# An antibody Fv against RNA 3'-terminal phosphate cyclase

The most distinctive residue of this site was an aspartate set between a lysine and an arginine on a single strand. It belonged to the target, RNA 3'-terminal phosphate cyclase from Actinomycetes, and the binder facing it was an antibody Fv. All structures and binding outcomes here were computed, and none was checked by experiment.

Target sequence: MRTMEDRPRLGYAPVADDRADPGEVVWAWVPYEEDASRGKDRPVLVIGREGPRLLALPLTGQDHDRDAAQEAGAGRLWTDIGSGAWDERRRPSEARVNRLLRLDREAVRRTGAQLDEAVFERVVAEVRGHYPEL

Starting Fv: VH: EVQLVQSGAEVKKPGASVKVSCKASGYTLTDYNMHWVRQAPGQGLEWIGGINFLAGFTVYRRKFQGRVTMTADTSTSTVYMELSSLRSEDTAVYYCARDGDSGTIAVWGQGTLVTVSS VL: DVQVTQSPSSLSASVGDRVTITCRSSQSLYDDFFGDDLSWYLHKPGKAPQLLIYEASYRASGVPDRFSGSGSGTDFTLTISSLQPEDFATYYCMQDRDPPYTFGQGTKVEIK

This is the structural model for those sequences.
Amino acid sequence: MRTMEDRPRLGYAPVADDRADPGEVVWAWVPYEEDASRGKDRPVLVIGREGPRLLALPLTGQDHDRDAAQEAGAGRLWTDIGSGAWDERRRPSEARVNRLLRLDREAVRRTGAQLDEAVFERVVAEVRGHYPEL
Amino acid sequence: EVQLVQSGAEVKKPGASVKVSCKASGYTLTDYNMHWVRQAPGQGLEWIGGINFLAGFTVYRRKFQGRVTMTADTSTSTVYMELSSLRSEDTAVYYCARDGDSGTIAVWGQGTLVTVSS
Amino acid sequence: DVQVTQSPSSLSASVGDRVTITCRSSQSLYDDFFGDDLSWYLHKPGKAPQLLIYEASYRASGVPDRFSGSGSGTDFTLTISSLQPEDFATYYCMQDRDPPYTFGQGTKVEIK
């Protein structure tokens, strides 16, 4: 049994400190799903903590609203998160709600961009549907 | 202003090593990945490798593996590329280059001519 | 390794001409966040390369709107709608989807 401090904790918690907090979008190294030996730095949404690590979701700037059924058939579930300062082009972005990342909190680059609390809470509700242990 | 300022031109003999420096200013060195790219006379641009500071690894193009080492000194905001066992084919202008905010190489040093001749 | 191939290798053009350069990749450059991981650079002798286009179609800051990029997947195009005197240079495409990152062989645009 984990202690309360080691359990995964999701929740909106943007605080003024020197580390990334839930609700922020940060850059992190994300392995390619098709080949984890390769990857690329990309924006991710921090949604919580698990002990010393961050819980995060990868983002896309590609619009999957029109191909959502095709994406779901491939096992990829996206939800809209709007636009923000995490992307120089301010593309309408989506979060991958069924791909939970566990990141070292020192291995991220903060952008200063964050989601609105209402959008964040909707995203977390969708994530809990795929990860009942959260 | 973000700047990358490289060390001066070098003349080397075959079999020697060269170490080119790239001093960064106007930003925190480890916030963006750094790459090295070269251009031999009459040839195109060739990516050599880079340092991914975020993930803490270095990657090299296979043909340079074993001959190249890329390092950083955060206290001086300087990256280095050392190329050993030099050959005449290594004569080139060597550039350091940093990622931009969108993750594509966007900021370049002025270049360092390395000439390898007997 | 991903190969990218440019066409043509060189061309001659006059000020005011429309110039088109193509880049073809041996593999799809699609990336879920960025779209297509294909960029275009301008390079003049004695100068550092300059980023023109990133993510296939997005102009870098300060790049004139006569430069445009298009294409997706494996086929990409750089267009200069009205060539200016400062545009005579060598142009390179580059993929940064998968290391090793690779440049095209270059297209030299010369004054006619």

HC and LC mark the binder's heavy and light chains, and numbering is sequential along each chain. At the start, the heavy chain met that aspartate, target D41, along with target W27, W29 and R109. The light chain paired acidic side chains with target R38, K40, R42, R89 and R91. Each mutant was compared with the parent sequence, meaning the best design up to that point.

## The heavy chain at target D41

The first mutant was HC N33S, at a CDR-H1 asparagine that hydrogen-bonded to target D41. In the prediction, it seemed to bind more strongly than the starting Fv, and it became the parent sequence. Serine kept the bond, and neighbouring HC Y32 gained one to target R109, although some contacts were lost elsewhere. The shorter side chain may have let the loop settle more favorably.

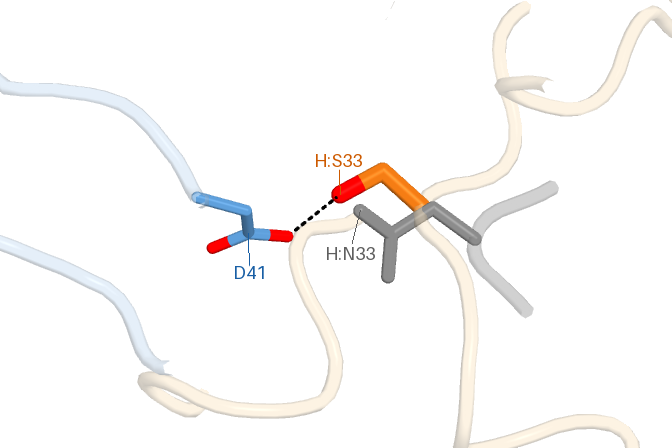
HC N33S beside target D41, with the old side chain gray, the new one orange and the target blue. Each close-up shows one of several predicted models, with close polar atoms joined by dashes; the text goes by what most predictions agree on, which may be fewer bonds.

HC Y32I/S33R/A55G replaced the tyrosine on target R109, the serine bonded to target D41 and an alanine resting on target W29. Had it gone ahead, predicted binding would have fallen, so the parent sequence stayed. Isoleucine and arginine still touched their partners but made no hydrogen bonds to them, and glycine hardly reached the tryptophan. Any of these losses could have contributed.

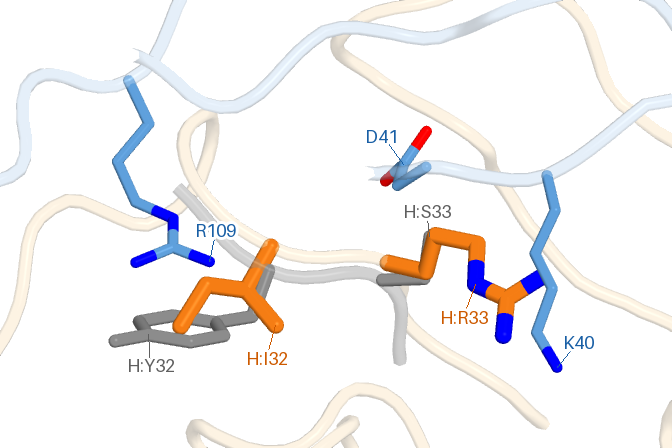
HC S33R and Y32I with target K40, D41 and R109.

## CDR-L1 and the flanking loops

HC L54R came together with LC D32E/D98Y. The leucine had lain against target A28 and V108, while LC D32 and D98 formed salt bridges with target R76 and R38, respectively. This combination greatly worsened modelled binding and was dropped. The arginine moved to target A107 and the backbone of E106, and the glutamate added a bridge to target R96, but the tyrosine only grazed target E34 and R38. Lost hydrophobic packing and the missing R38 charge pair plausibly outweighed the gains.

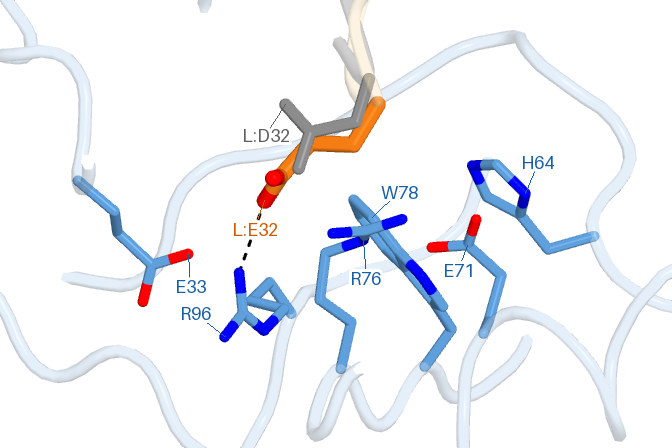
LC D32E among target E33, H64, E71, R76, W78 and R96.

LC D31Y removed a CDR-L1 salt bridge to target R42. It was worth a look, because it improved predicted binding, and it was carried forward. The tyrosine lay against target Y32 and R42, and nearby LC D32 and F33 gained hydrogen bonds to target H64 and Q62. A ring can pack against both an aromatic side chain and an arginine, which may have repaid the lost charge pair.

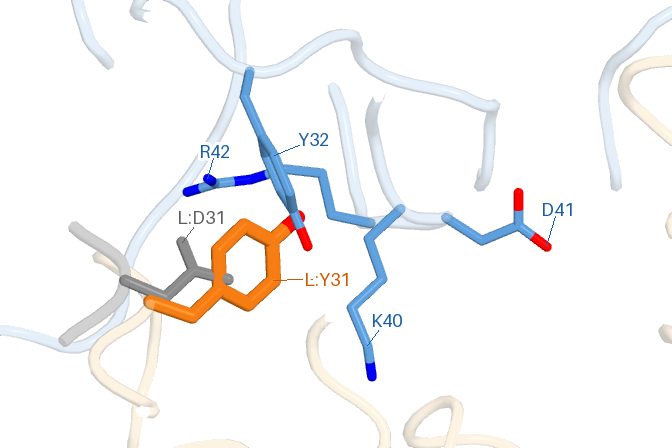
LC D31Y with target Y32, K40, D41 and R42.

LC F33L changed a phenylalanine that rested on target R42 and P43 and made backbone hydrogen bonds with target T60 and Q62. The mutant appeared to bind about as strongly as the parent sequence in the model and was not kept. Leucine retained the T60 bond and shifted to target P58 and W78, apparently trading one packing surface for a comparable one.

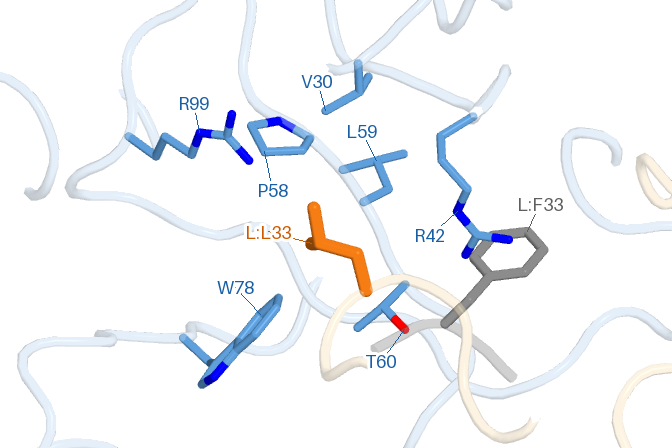
LC F33L amid target V30, R42, P58, L59, T60, W78 and R99.

## CDR-H2 and CDR-H1

HC N52S shortened another asparagine that hydrogen-bonded to target D41. If adopted, it would only have matched the parent sequence in predicted binding, so asparagine remained. The serine made little contact with target W29 or D41, but HC S33 picked up a bond to D41 and HC L54 packed against it. These neighbours probably compensated.

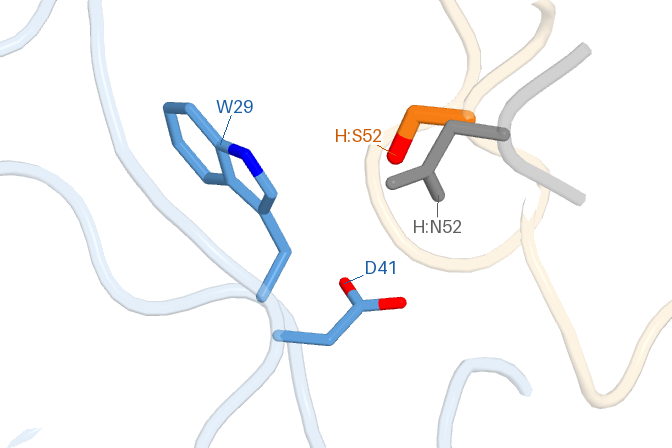
HC N52S near target W29 and D41.

Consider HC Y32D, which put an aspartate where a ring had leaned on target R109. Computed binding was far worse, and the substitution was discarded. The complex could not be modelled reliably, so there were no new contacts to interpret. An acid beside an arginine looks attractive on paper, but the ring's broad surface may have mattered more.

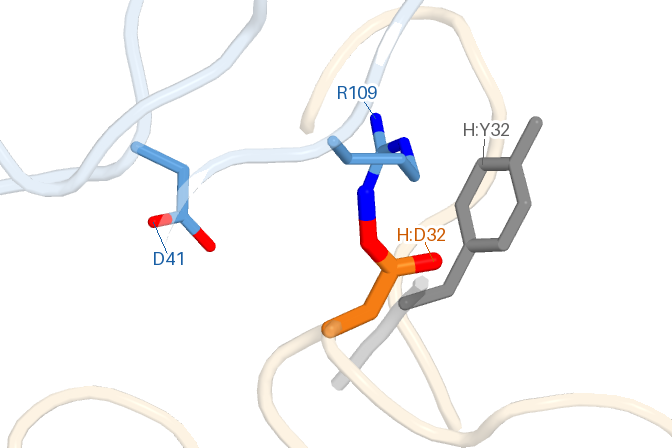
HC Y32D with target D41 and R109.

## CDR-L3, CDR-L2 and their surroundings

LC R97W replaced an arginine that packed against and hydrogen-bonded to target Y32, bridged to target E34 and sat near the like charge of target R38. It left predicted binding about where it was and was not retained. Tryptophan kept the backbone bond to target Y32 and lay against R38. New packing and relief from repulsion may have balanced the lost side-chain interactions.

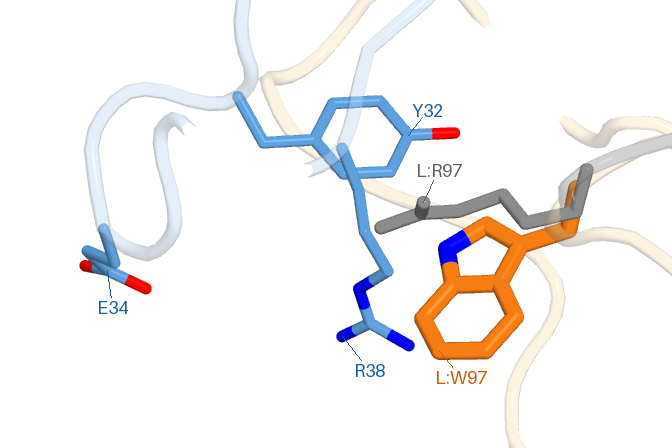
LC R97W with target Y32, E34 and R38.

LC R59K altered a CDR-L2 residue whose contact was a backbone hydrogen bond with target R89. The mutant seemed, by the computation, to bind about as well as the parent sequence, which stayed in place. Lysine made the same bond and carried the same charge, which likely explained the tie.

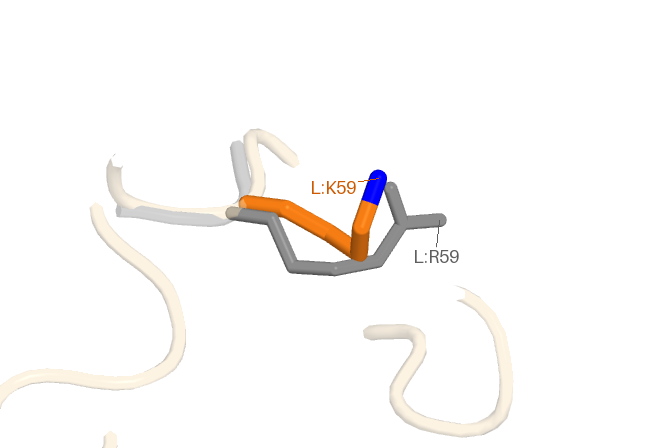
LC R59K, with no target residue near enough to be drawn.

LC F33L/Y54P/D96E changed the phenylalanine on target R42 and P43, a framework tyrosine that skimmed target R89 and R91, and an aspartate salt-bridged to target K40. Had it been taken forward, expected binding would have been much the same, and it was set aside. Leucine took over the phenylalanine's packing and added a backbone bond to target G61. Proline made no lasting contact, and glutamate kept only a backbone bond to target K40. Gains along CDR-L1 may have offset the lost bridge.

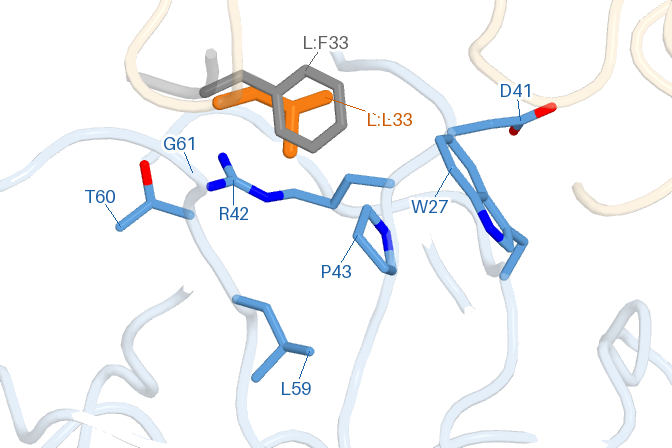
LC F33L with target W27, D41, R42, P43, L59, T60 and G61.

## Across both chains

Next came HC Y32D with LC F33H/R97E, at residues that had touched target R109, target R42 and P43, and target Y32 and E34, respectively. The set sharply worsened predicted binding and was rejected. No trustworthy arrangement of the complex emerged. HC Y32D had done the same alone and could have accounted for this, leaving the effects of the light-chain substitutions unknown.

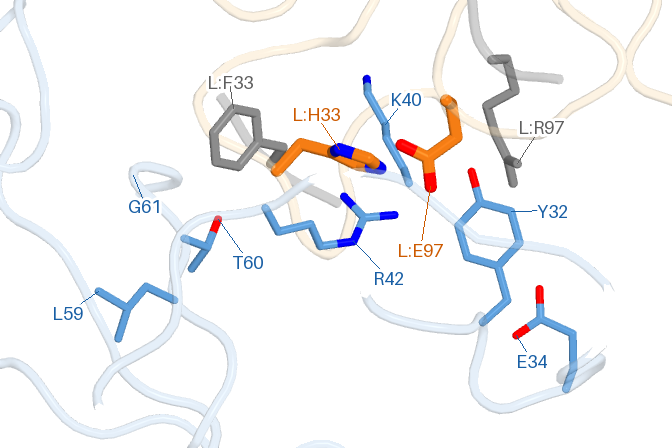
LC F33H and R97E with target Y32, E34, K40, R42, L59, T60 and G61.

HC F57K with LC Y31D/F33L removed three rings, which had lain on target W29, on target Y32 and R42, and on target R42 and P43, respectively. This mutant improved predicted binding and became the parent sequence. Lysine still packed against target W29 and also hydrogen-bonded to the backbone of target S37, a dual role suited to its long aliphatic stem and terminal amine. Leucine settled against target P58, L59, T60 and W78, while HC L54 gained packing on target W27, A28 and D41.

The restored LC D31 sat near the like charge of target E34, so its contacts did not explain the gain. LC F33L alone had been neutral, which made the lysine a tempting explanation, but no mutant isolated it.

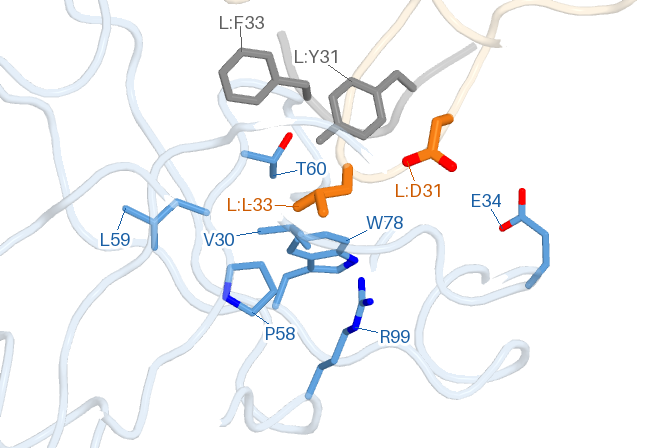
LC F33L and Y31D with target V30, E34, P58, L59, T60, W78 and R99.

HC N52W/L54V was paired with LC R59F. The asparagine had bonded to target D41, the leucine had spanned target W27, A28, D41, A107 and V108, and the arginine had a backbone bond with target R89. In the model, the mutant seemed to bind far less strongly than the parent sequence and was abandoned. Tryptophan lay on target W29 without the D41 bond, valine reached only target A107, and phenylalanine scarcely met R89. The shrunken CDR-H2 footprint was a likely cause, though the three effects could not be separated.

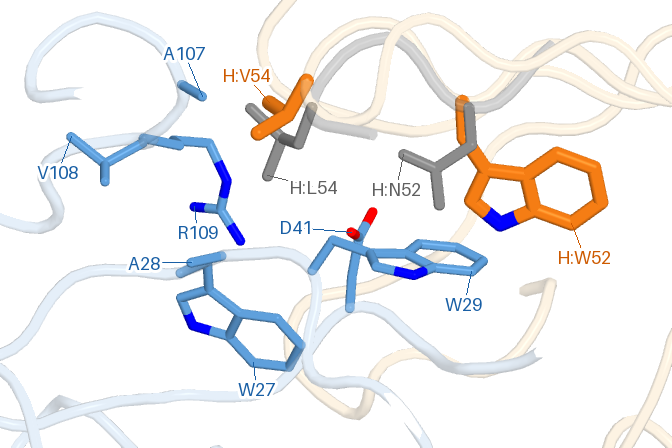
HC L54V and N52W with target W27, A28, W29, D41, A107, V108 and R109.

## CDR-L1 at target R76

LC D32N neutralized an aspartate that bridged to target R76 but also lay near target E71. If accepted, it would have roughly equalled the parent sequence in predicted binding, so aspartate stayed. Asparagine preserved the backbone bond with target H64 and the packing on target R76 and W78. Losing an attraction and a repulsion together probably evened out.

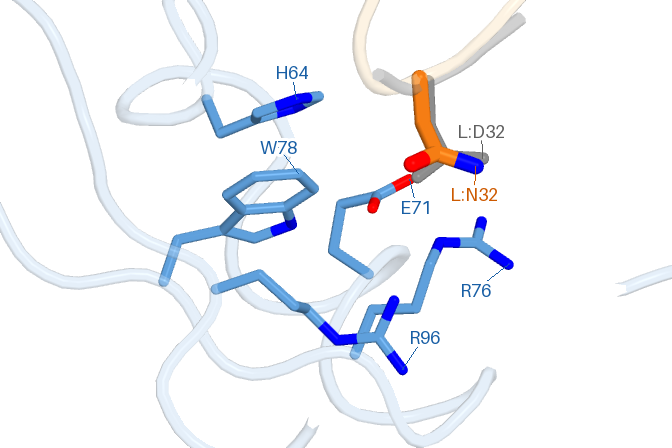
LC D32N among target H64, E71, R76, W78 and R96.

## What the target wants from a binder

The best design carried HC N33S/F57K and LC F33L, with LC D31 back as it began. It was predicted to bind far better than the starting Fv, through a confidently modelled interface.

Final Fv: VH: EVQLVQSGAEVKKPGASVKVSCKASGYTLTDYSMHWVRQAPGQGLEWIGGINFLAGKTVYRRKFQGRVTMTADTSTSTVYMELSSLRSEDTAVYYCARDGDSGTIAVWGQGTLVTVSS VL: DVQVTQSPSSLSASVGDRVTITCRSSQSLYDDLFGDDLSWYLHKPGKAPQLLIYEASYRASGVPDRFSGSGSGTDFTLTISSLQPEDFATYYCMQDRDPPYTFGQGTKVEIK

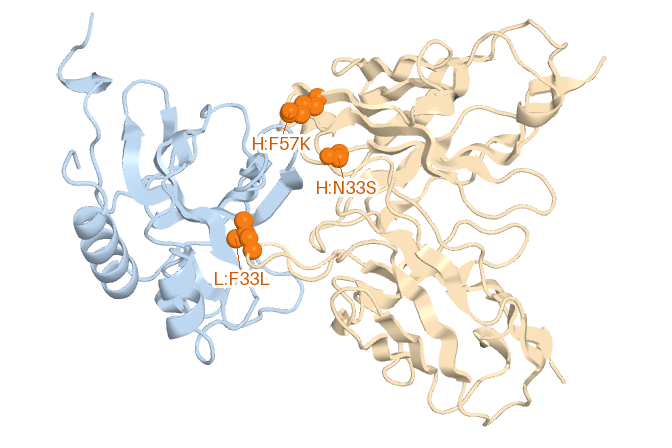
The whole final complex, with the target pale blue, the binder pale orange and the side chains that differ from the start as orange spheres.

On the heavy chain, the predictions favored tyrosine at 32 against target R109, and small polar residues near target D41: serine at 33, and asparagine or serine at 52. Leucine at HC 54, spanning the patch around target A28 and V108, and lysine at HC 57, on target W29, were also favored, though only on evidence from combined substitutions.

On the light chain, the favored design placed a hydrophobic residue at 33, with a backbone bond to target T60. Its acids met the target's basic residues: LC D37 and D96 at K40, LC E55 at R42 and R91, and LC D98 at R38. Not every salt bridge was needed, since LC D32N and R97W were neutral and LC D31Y helped in its background.

The predictions argued most clearly against aspartate at HC 32. More tentatively, they disfavored bulky residues at HC 33 or 52, and a charged or shorter side chain at HC 54.